Nanobody replacements at a site on a Kutzneria lanthionine synthetase-like protein

A phenylalanine, set in a loop beside helices rich in charged residues, marks this site on the lanthionine synthetase-like protein from Kutzneria. The binder is a nanobody, and both chains are numbered sequentially, without an antibody numbering scheme. Structures and outcomes alike come from comparing computed models, not from measurement.

Target sequence: MLATLLAGSSDRAVRAAVRSAVPEWLSAAVRPMHSVGLHGGMAGTLFGLGLVAELHPPVSRLAQRVSGWLGERRFEEFDLISGAAGACLAGYEQAVWFDGDDTGMAHGAAGVLVVSPQPELVEWLLTRSFVDQRRQGWCYGIPGVAWALWTAGARAEAVRLVRILCQTFDPEANLYGRTADRLGICHGAAGVMLIADAFAREGVAGAGGLRDLMHAYLVERLDDLQALDETLLMGASGVLAALLTMAGANRRWLRCLGLR

Starting nanobody: QVQLVESGGGSVQPGGSLRLSCVVSGYTKDVYIMGWFRQVPGKGLEWVSGIRLDSGRAYYADSVKGRFTISQDNAKNTVYLQMNSLKPEDTAMYYCAAKQRYDDEYGPKDYWGKGTQVTVSS

A model of the two together, with the target as the first chain:
Amino acid sequence: MLATLLAGSSDRAVRAAVRSAVPEWLSAAVRPMHSVGLHGGMAGTLFGLGLVAELHPPVSRLAQRVSGWLGERRFEEFDLISGAAGACLAGYEQAVWFDGDDTGMAHGAAGVLVVSPQPELVEWLLTRSFVDQRRQGWCYGIPGVAWALWTAGARAEAVRLVRILCQTFDPEANLYGRTADRLGICHGAAGVMLIADAFAREGVAGAGGLRDLMHAYLVERLDDLQALDETLLMGASGVLAALLTMAGANRRWLRCLGLR
Amino acid sequence: QVQLVESGGGSVQPGGSLRLSCVVSGYTKDVYIMGWFRQVPGKGLEWVSGIRLDSGRAYYADSVKGRFTISQDNAKNTVYLQMNSLKPEDTAMYYCAAKQRYDDEYGPKDYWGKGTQVTVSS
């Protein structure tokens, strides 16, 4: 995880460390799998190969092999996590569809929209997306939905949602449950920080304040990362990657979250 | 500001019907989408139906499609949810919600009603 984050770094020592770790990662990760998805499957392997290609050009043959293995499978899911939308983010040519009633980035319409803008799906999502006092995160809730609407061209509604969110966000009400649910990318402060930063970089007023609030929330709780596993979406690796990105690390890995 | 008041909830047997109303009052300029949500205690909020007020175009969750109908009466500033063929799983607190497109003085707002209880039981 951190190796793929750092693959695009300009720091010579970091690039050397990543380069020396690549052979071991390739031998463990580049193999046929049952899972086809972006997060935990062969599309994730393909995405990772794309990130390290600048440091290790021969990986292009491995990327072709992984694409071949993906071609031997059927995509049964449409979503960003385990389905066709995620495969498209990884660079695998795949028809994208939406079949469900979830609005969110992970398993719903937002994840489809960040790879395949569709006017009818934009309208579908817009009519369902109200800011409430419930969980607000990357996987589910308004932050991911707003970013998807922004990227699909419904920018007025995206800005409207973000402004409401920024005015009403309360960590006690919106960040709850397990440590992973409060801190991680999927449900917690790390994901909200990354989305708020994406909007701040696009010039949306108030988003920088929300980003800074989430940053402070994480920094105050760094010791709690010891209780998390090493996964991207629910674990410490994702929180650390998000914090490093705020400190100026390479942003290419954000693509696997539908962000930039 | 905008105020939303739901009514029409109650108890009914499986297969029965109810009609919920949401009366919209206050400063309703640029309210452009209204919707119905429901919540079972201990579970998340579930979107049920929505309507664009400018076109009257209606949208439904798959779980209620064909059984529920959303409509508007512009003269009464009221949105309705006609619920037919009710099932025990439709038991929930039902909330009306409204999107207001623009408000320079106070910023944009989503508005929520206080809810009306629907109970479907034998």

At the start, the target's Phe130 meets the binder's Phe37, Ala97, Lys99, Asp110 and Trp112. CDR2 faces the target's Glu123 and Thr127, while CDR3 reaches Glu157, Arg160 and Arg163. Each trial alters the working design, the best nanobody so far.

1. Judged against the starting design, the I33F, K99R, D110E variant's predicted hold on the target is far looser. Beforehand, CDR1's Ile33 rests on target Leu126 and Thr127, while CDR3's Lys99 and Asp110 form salt bridges with target Glu157 and Arg160, respectively. The variant has no reliable pose. Charges are conserved but every side chain grows, so crowding is plausible, though no single replacement can be blamed.

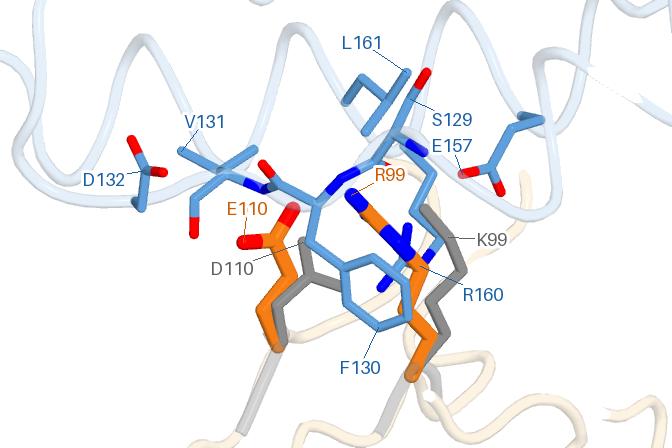
K99R and D110E, laid onto the earlier pose near target Phe130, Glu157 and Arg160, with old side chains gray, new ones orange and target residues blue. In every panel, a dashed line is a polar contact in that particular model; some don't hold up in repeat predictions, and the text doesn't count them.

2. With R52N, Y59F and Q100P, binding is expected to increase. In CDR2, Asn52 hydrogen-bonds to target Glu123 in place of arginine's salt bridge, and binder Ser55 gains a hydrogen bond there too. Phe59 gives up tyrosine's bond to Glu123 but lies against Glu123, Trp124 and Thr127. CDR3's Pro100 packs against target Arg160, which glutamine only grazed. A closer fit may explain the joint gain, and this variant becomes the working design.

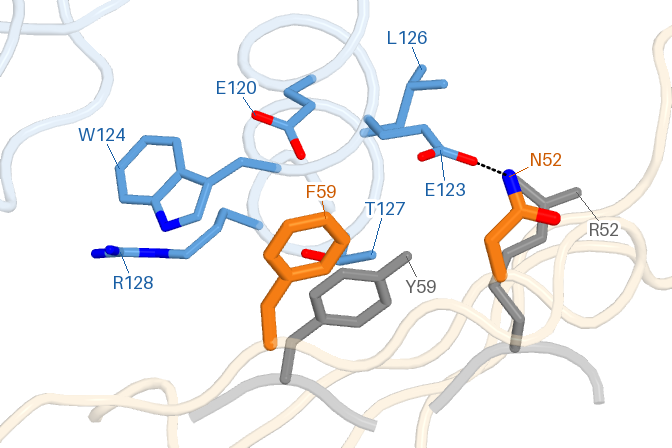
Y59F and R52N beside target Glu123, Trp124 and Thr127.

3. Variant D103Y behaves as a compromised binder in the prediction. CDR3's Asp103 has no persistent contact, whereas tyrosine lies against target Arg160 and Arg163 and hydrogen-bonds to the latter. The binder's neighbouring Tyr102, however, loses its packing on Val159 and Arg160 and its bond to Arg163, suggesting that the rings compete for one surface.

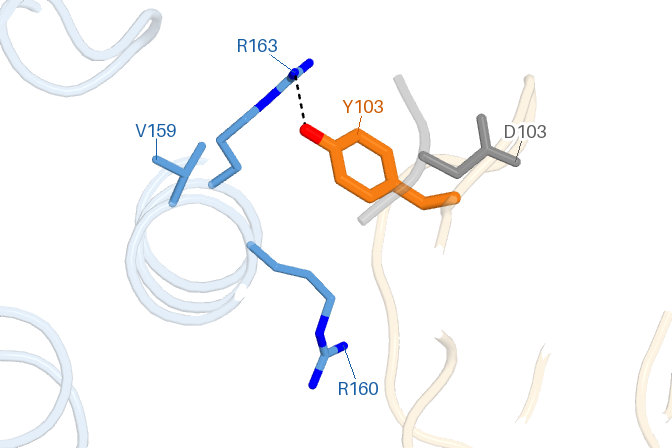
D103Y with target Val159, Arg160 and Arg163.

4. If Y102L, D104S and D110N are introduced in CDR3, the predicted verdict is impairment. Leu102 moves toward target Ala156 and Glu157, without tyrosine's hydrogen bond to Arg163. Ser104 loses aspartate's salt bridge to Arg163. Asn110 still touches target Phe130 but loses both the Arg160 salt bridge and the hydrogen bond to the Val131 backbone. Removing acids from a basic patch probably contributes, although the effects cannot be separated.

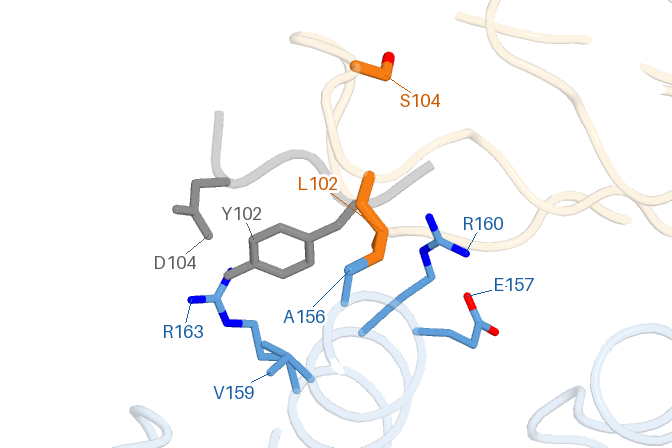
Y102L and D104S near target Ala156, Glu157, Arg160 and Arg163.

5. A single change is made to the binder, D110V, and the computed outcome is a large decline. Valine keeps the contact with target Phe130, but its hydrocarbon side chain can neither pair with Arg160 nor hydrogen-bond to the Val131 backbone. Binder Tyr102 also lets go of Val159 and Arg163. Packing alone appears insufficient at position 110.

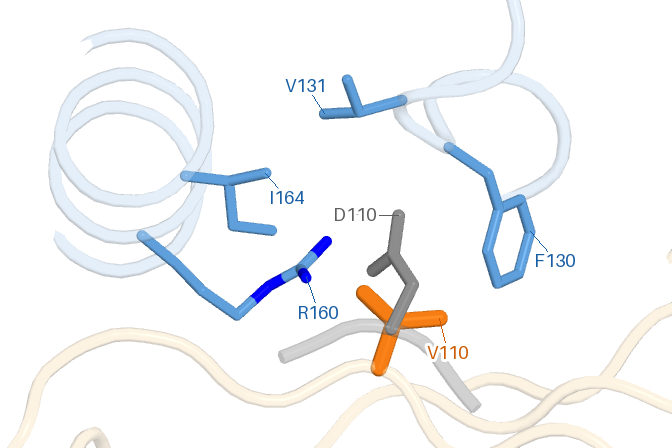
D110V among target Phe130, Val131, Arg160 and Ile164.

6. K109Y is predicted to bind much more loosely than the working design. CDR3's Lys109 only brushes target Arg160 and Ile164. Tyrosine instead contacts Thr127, Arg128 and Ser129 in a shifted pose, hydrogen-bonding to the Thr127 backbone. The binder's Ile33 and Phe37 leave Phe130, and its Arg57 loses a salt bridge to Glu120. The new contacts seem poor compensation for that displacement.

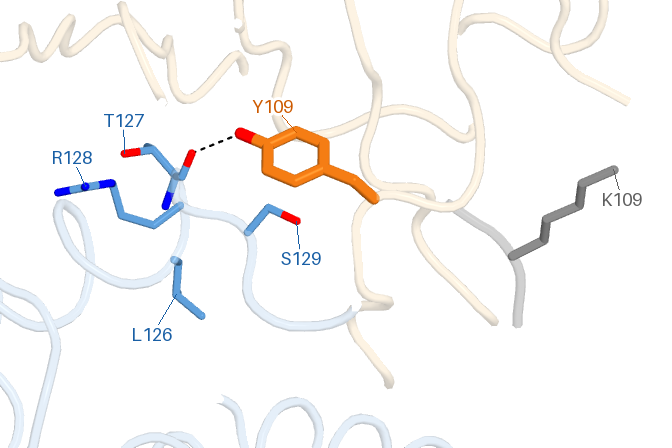
K109Y near target Thr127, Arg128 and Ser129, with the old binder laid onto the new pose.

7. Against the working design, the F59Y variant's modelled hold is neither firmer nor looser. The restored hydroxyl bonds to target Glu123, and the ring still covers Glu123, Trp124 and Thr127. Either aromatic residue therefore seems to serve, which points to R52N, Q100P or both for the gain in trial 2. Phe59 stays.

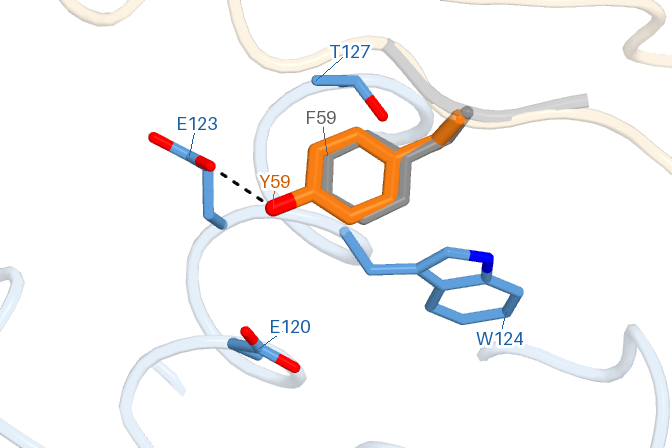
F59Y beside target Glu123, Trp124 and Thr127.

8. Once G50R, N52Q and Y102F are made, binding is expected to decrease sharply. In the working design, CDR2's Gly50 lies just within reach of target Thr127, Asn52 bonds to Glu123, and Tyr102 bonds to Arg163. No dependable pose emerges for the variant. Arginine may not fit the space left by glycine, but the longer amide and the missing hydroxyl could also matter.

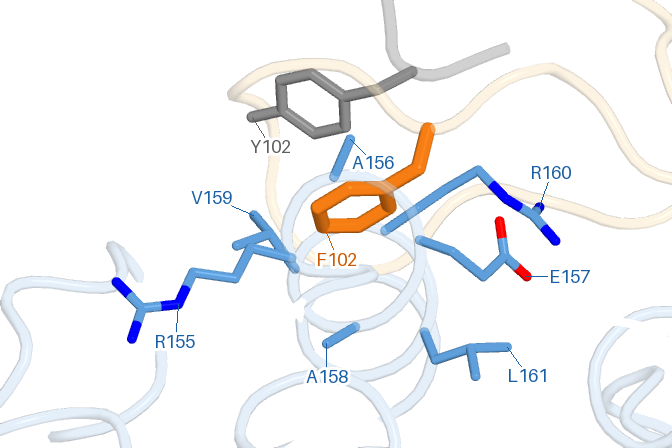
Y102F laid onto the earlier pose near target Glu157, Val159 and Arg160.

9. Variant Y32R, I33V, G50R behaves in the model as a severely compromised binder. The replacements remove CDR1's Tyr32, which hydrogen-bonds to target Glu157, and shorten Ile33, which touches Leu126, Thr127 and Phe130. The new contacts are unknown because the pose is uncertain. G50R is shared with trial 8, making it a suspect, though it is never tested alone.

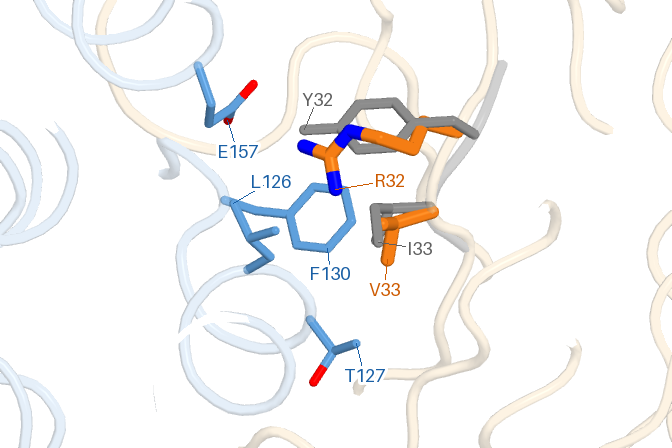
Y32R and I33V laid onto the earlier pose near target Leu126, Thr127, Phe130 and Glu157.

10. If R57D, K99Q and D104W are introduced, the computed verdict is severe impairment. Each removes a salt-bridge partner: CDR2's Arg57 pairs with target Glu120 and Glu123, Lys99 with Glu157, and Asp104 with Arg163. The variant cannot be placed with confidence. Lost charge complementarity is a likely cause, and Asp57 would also bring an acid toward the target's glutamates.

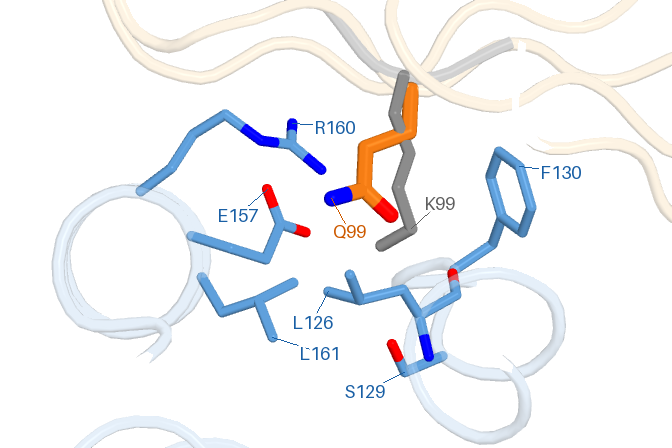
K99Q laid onto the earlier pose near target Ser129, Phe130, Glu157 and Arg160.

11. The replacement Y106E is made in CDR3, and the predicted outcome is an improvement. Neither residue keeps a steady contact with the target. Elsewhere, binder Asp103 gains a salt bridge to target Arg163 and the Lys109 backbone bonds to Arg160, while Tyr102 loses contacts. Added negative charge may suit the arginine patch, but similar shifts accompany trial 7, so the contacts do not explain the gain. Glu106 joins the working design.

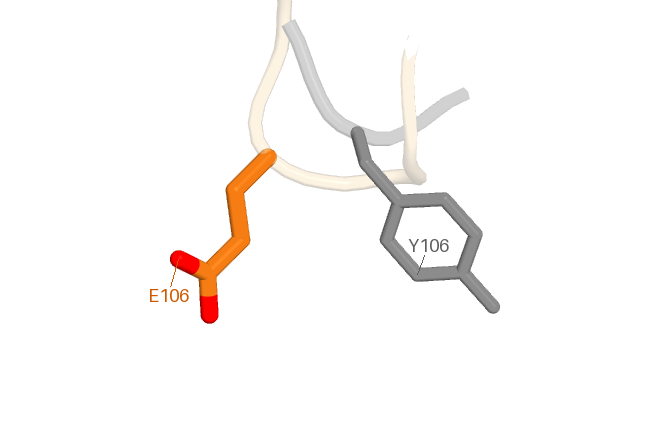
Y106E, with no target residue close enough to be drawn.

12. The F59K, G107T, P108E variant is predicted to be looser than the working design. Lys59 touches only target Thr127, giving up the ring's contacts with Glu123 and Trp124. In CDR3, Thr107 gains contacts with target Arg163 and Ile164, but Glu108 trades proline's packing on Arg163, Ile164 and Gln167 for a backbone bond to Arg160. Binder Asp103 also loses its salt bridge. The lost ring packing may outweigh the additions.

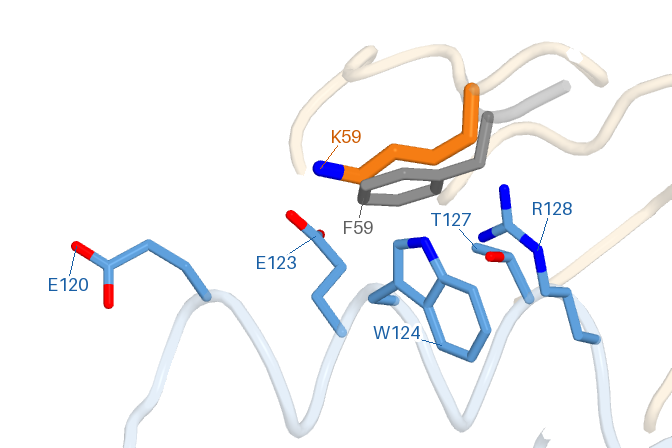
F59K beside target Glu123, Trp124 and Thr127.

13. Judged against the working design, the Y32F, N52R, S55I variant's predicted hold is far looser. Without a hydroxyl, Phe32 loses the hydrogen bond to target Glu157, and Ile55 likewise loses serine's bond to Glu123. Arg52 restores the original salt bridge to Glu123, yet this does not rescue the combination. The two hydroxyls may matter, though neither is tested separately.

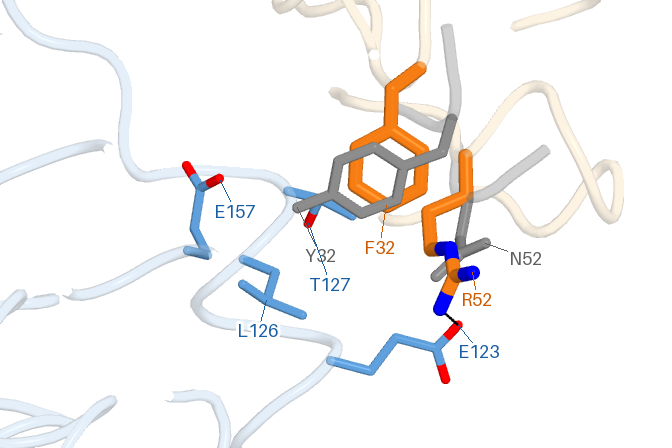
N52R and Y32F with target Glu123, Thr127 and Glu157.

14. When D103Y is made alongside Glu106, binding is expected to decrease. Tyrosine packs against target Arg160 and Arg163 and hydrogen-bonds to both, but displaces aspartate's salt bridge to Arg163. That bridge is absent before trial 3, so its loss cannot explain both declines. A small acid may simply suit this loop and its basic surroundings better than a bulky ring.

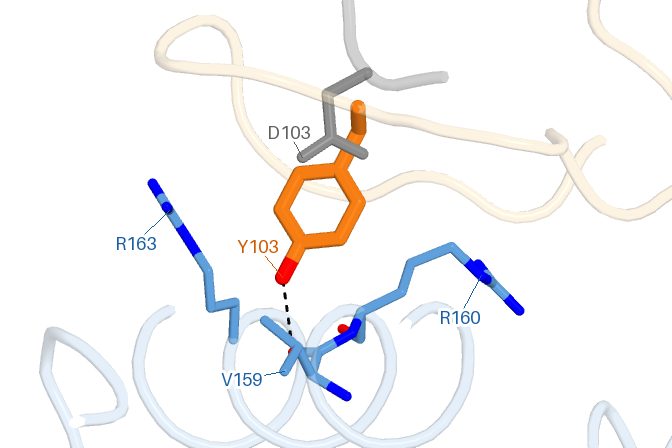
D103Y in the Glu106 design, near target Val159, Arg160 and Arg163.

The best design overall is that of trial 11, carrying R52N, Y59F, Q100P and Y106E. It is predicted to bind far better than the starting nanobody, with moderate confidence in the modelled interface.

Final nanobody: QVQLVESGGGSVQPGGSLRLSCVVSGYTKDVYIMGWFRQVPGKGLEWVSGINLDSGRAFYADSVKGRFTISQDNAKNTVYLQMNSLKPEDTAMYYCAAKPRYDDEEGPKDYWGKGTQVTVSS

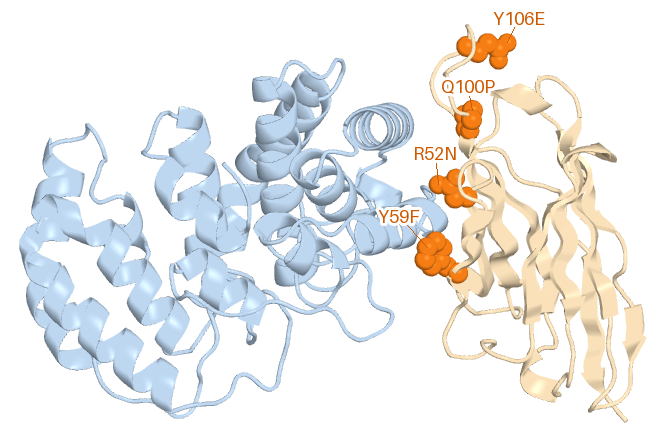
The final complex, with the target pale blue, the binder pale orange and side chains that differ from the start as orange spheres.

The predictions favor a binder that surrounds target Phe130 with nonpolar groups, here from Ile33, Phe37, Ala97 and Trp112, and matches the charges on either side. The clearest preference is for Asp110, which links target Arg160 and the Val131 backbone. Aspartate is also favored at binder position 103, near Arg163, glutamate at 106, and either phenylalanine or tyrosine at 59, against target Trp124 and Thr127. Evidence from combined replacements more tentatively supports Asn52, Ser55 and Arg57 facing target Glu123, Tyr32 and Lys99 facing Glu157, and prolines at 100 and 108 against the arginine-bearing helix. The models disfavor valine at 110, tyrosine at 103 or 109 and, less certainly, enlarging Gly50 or removing several charged partners at once.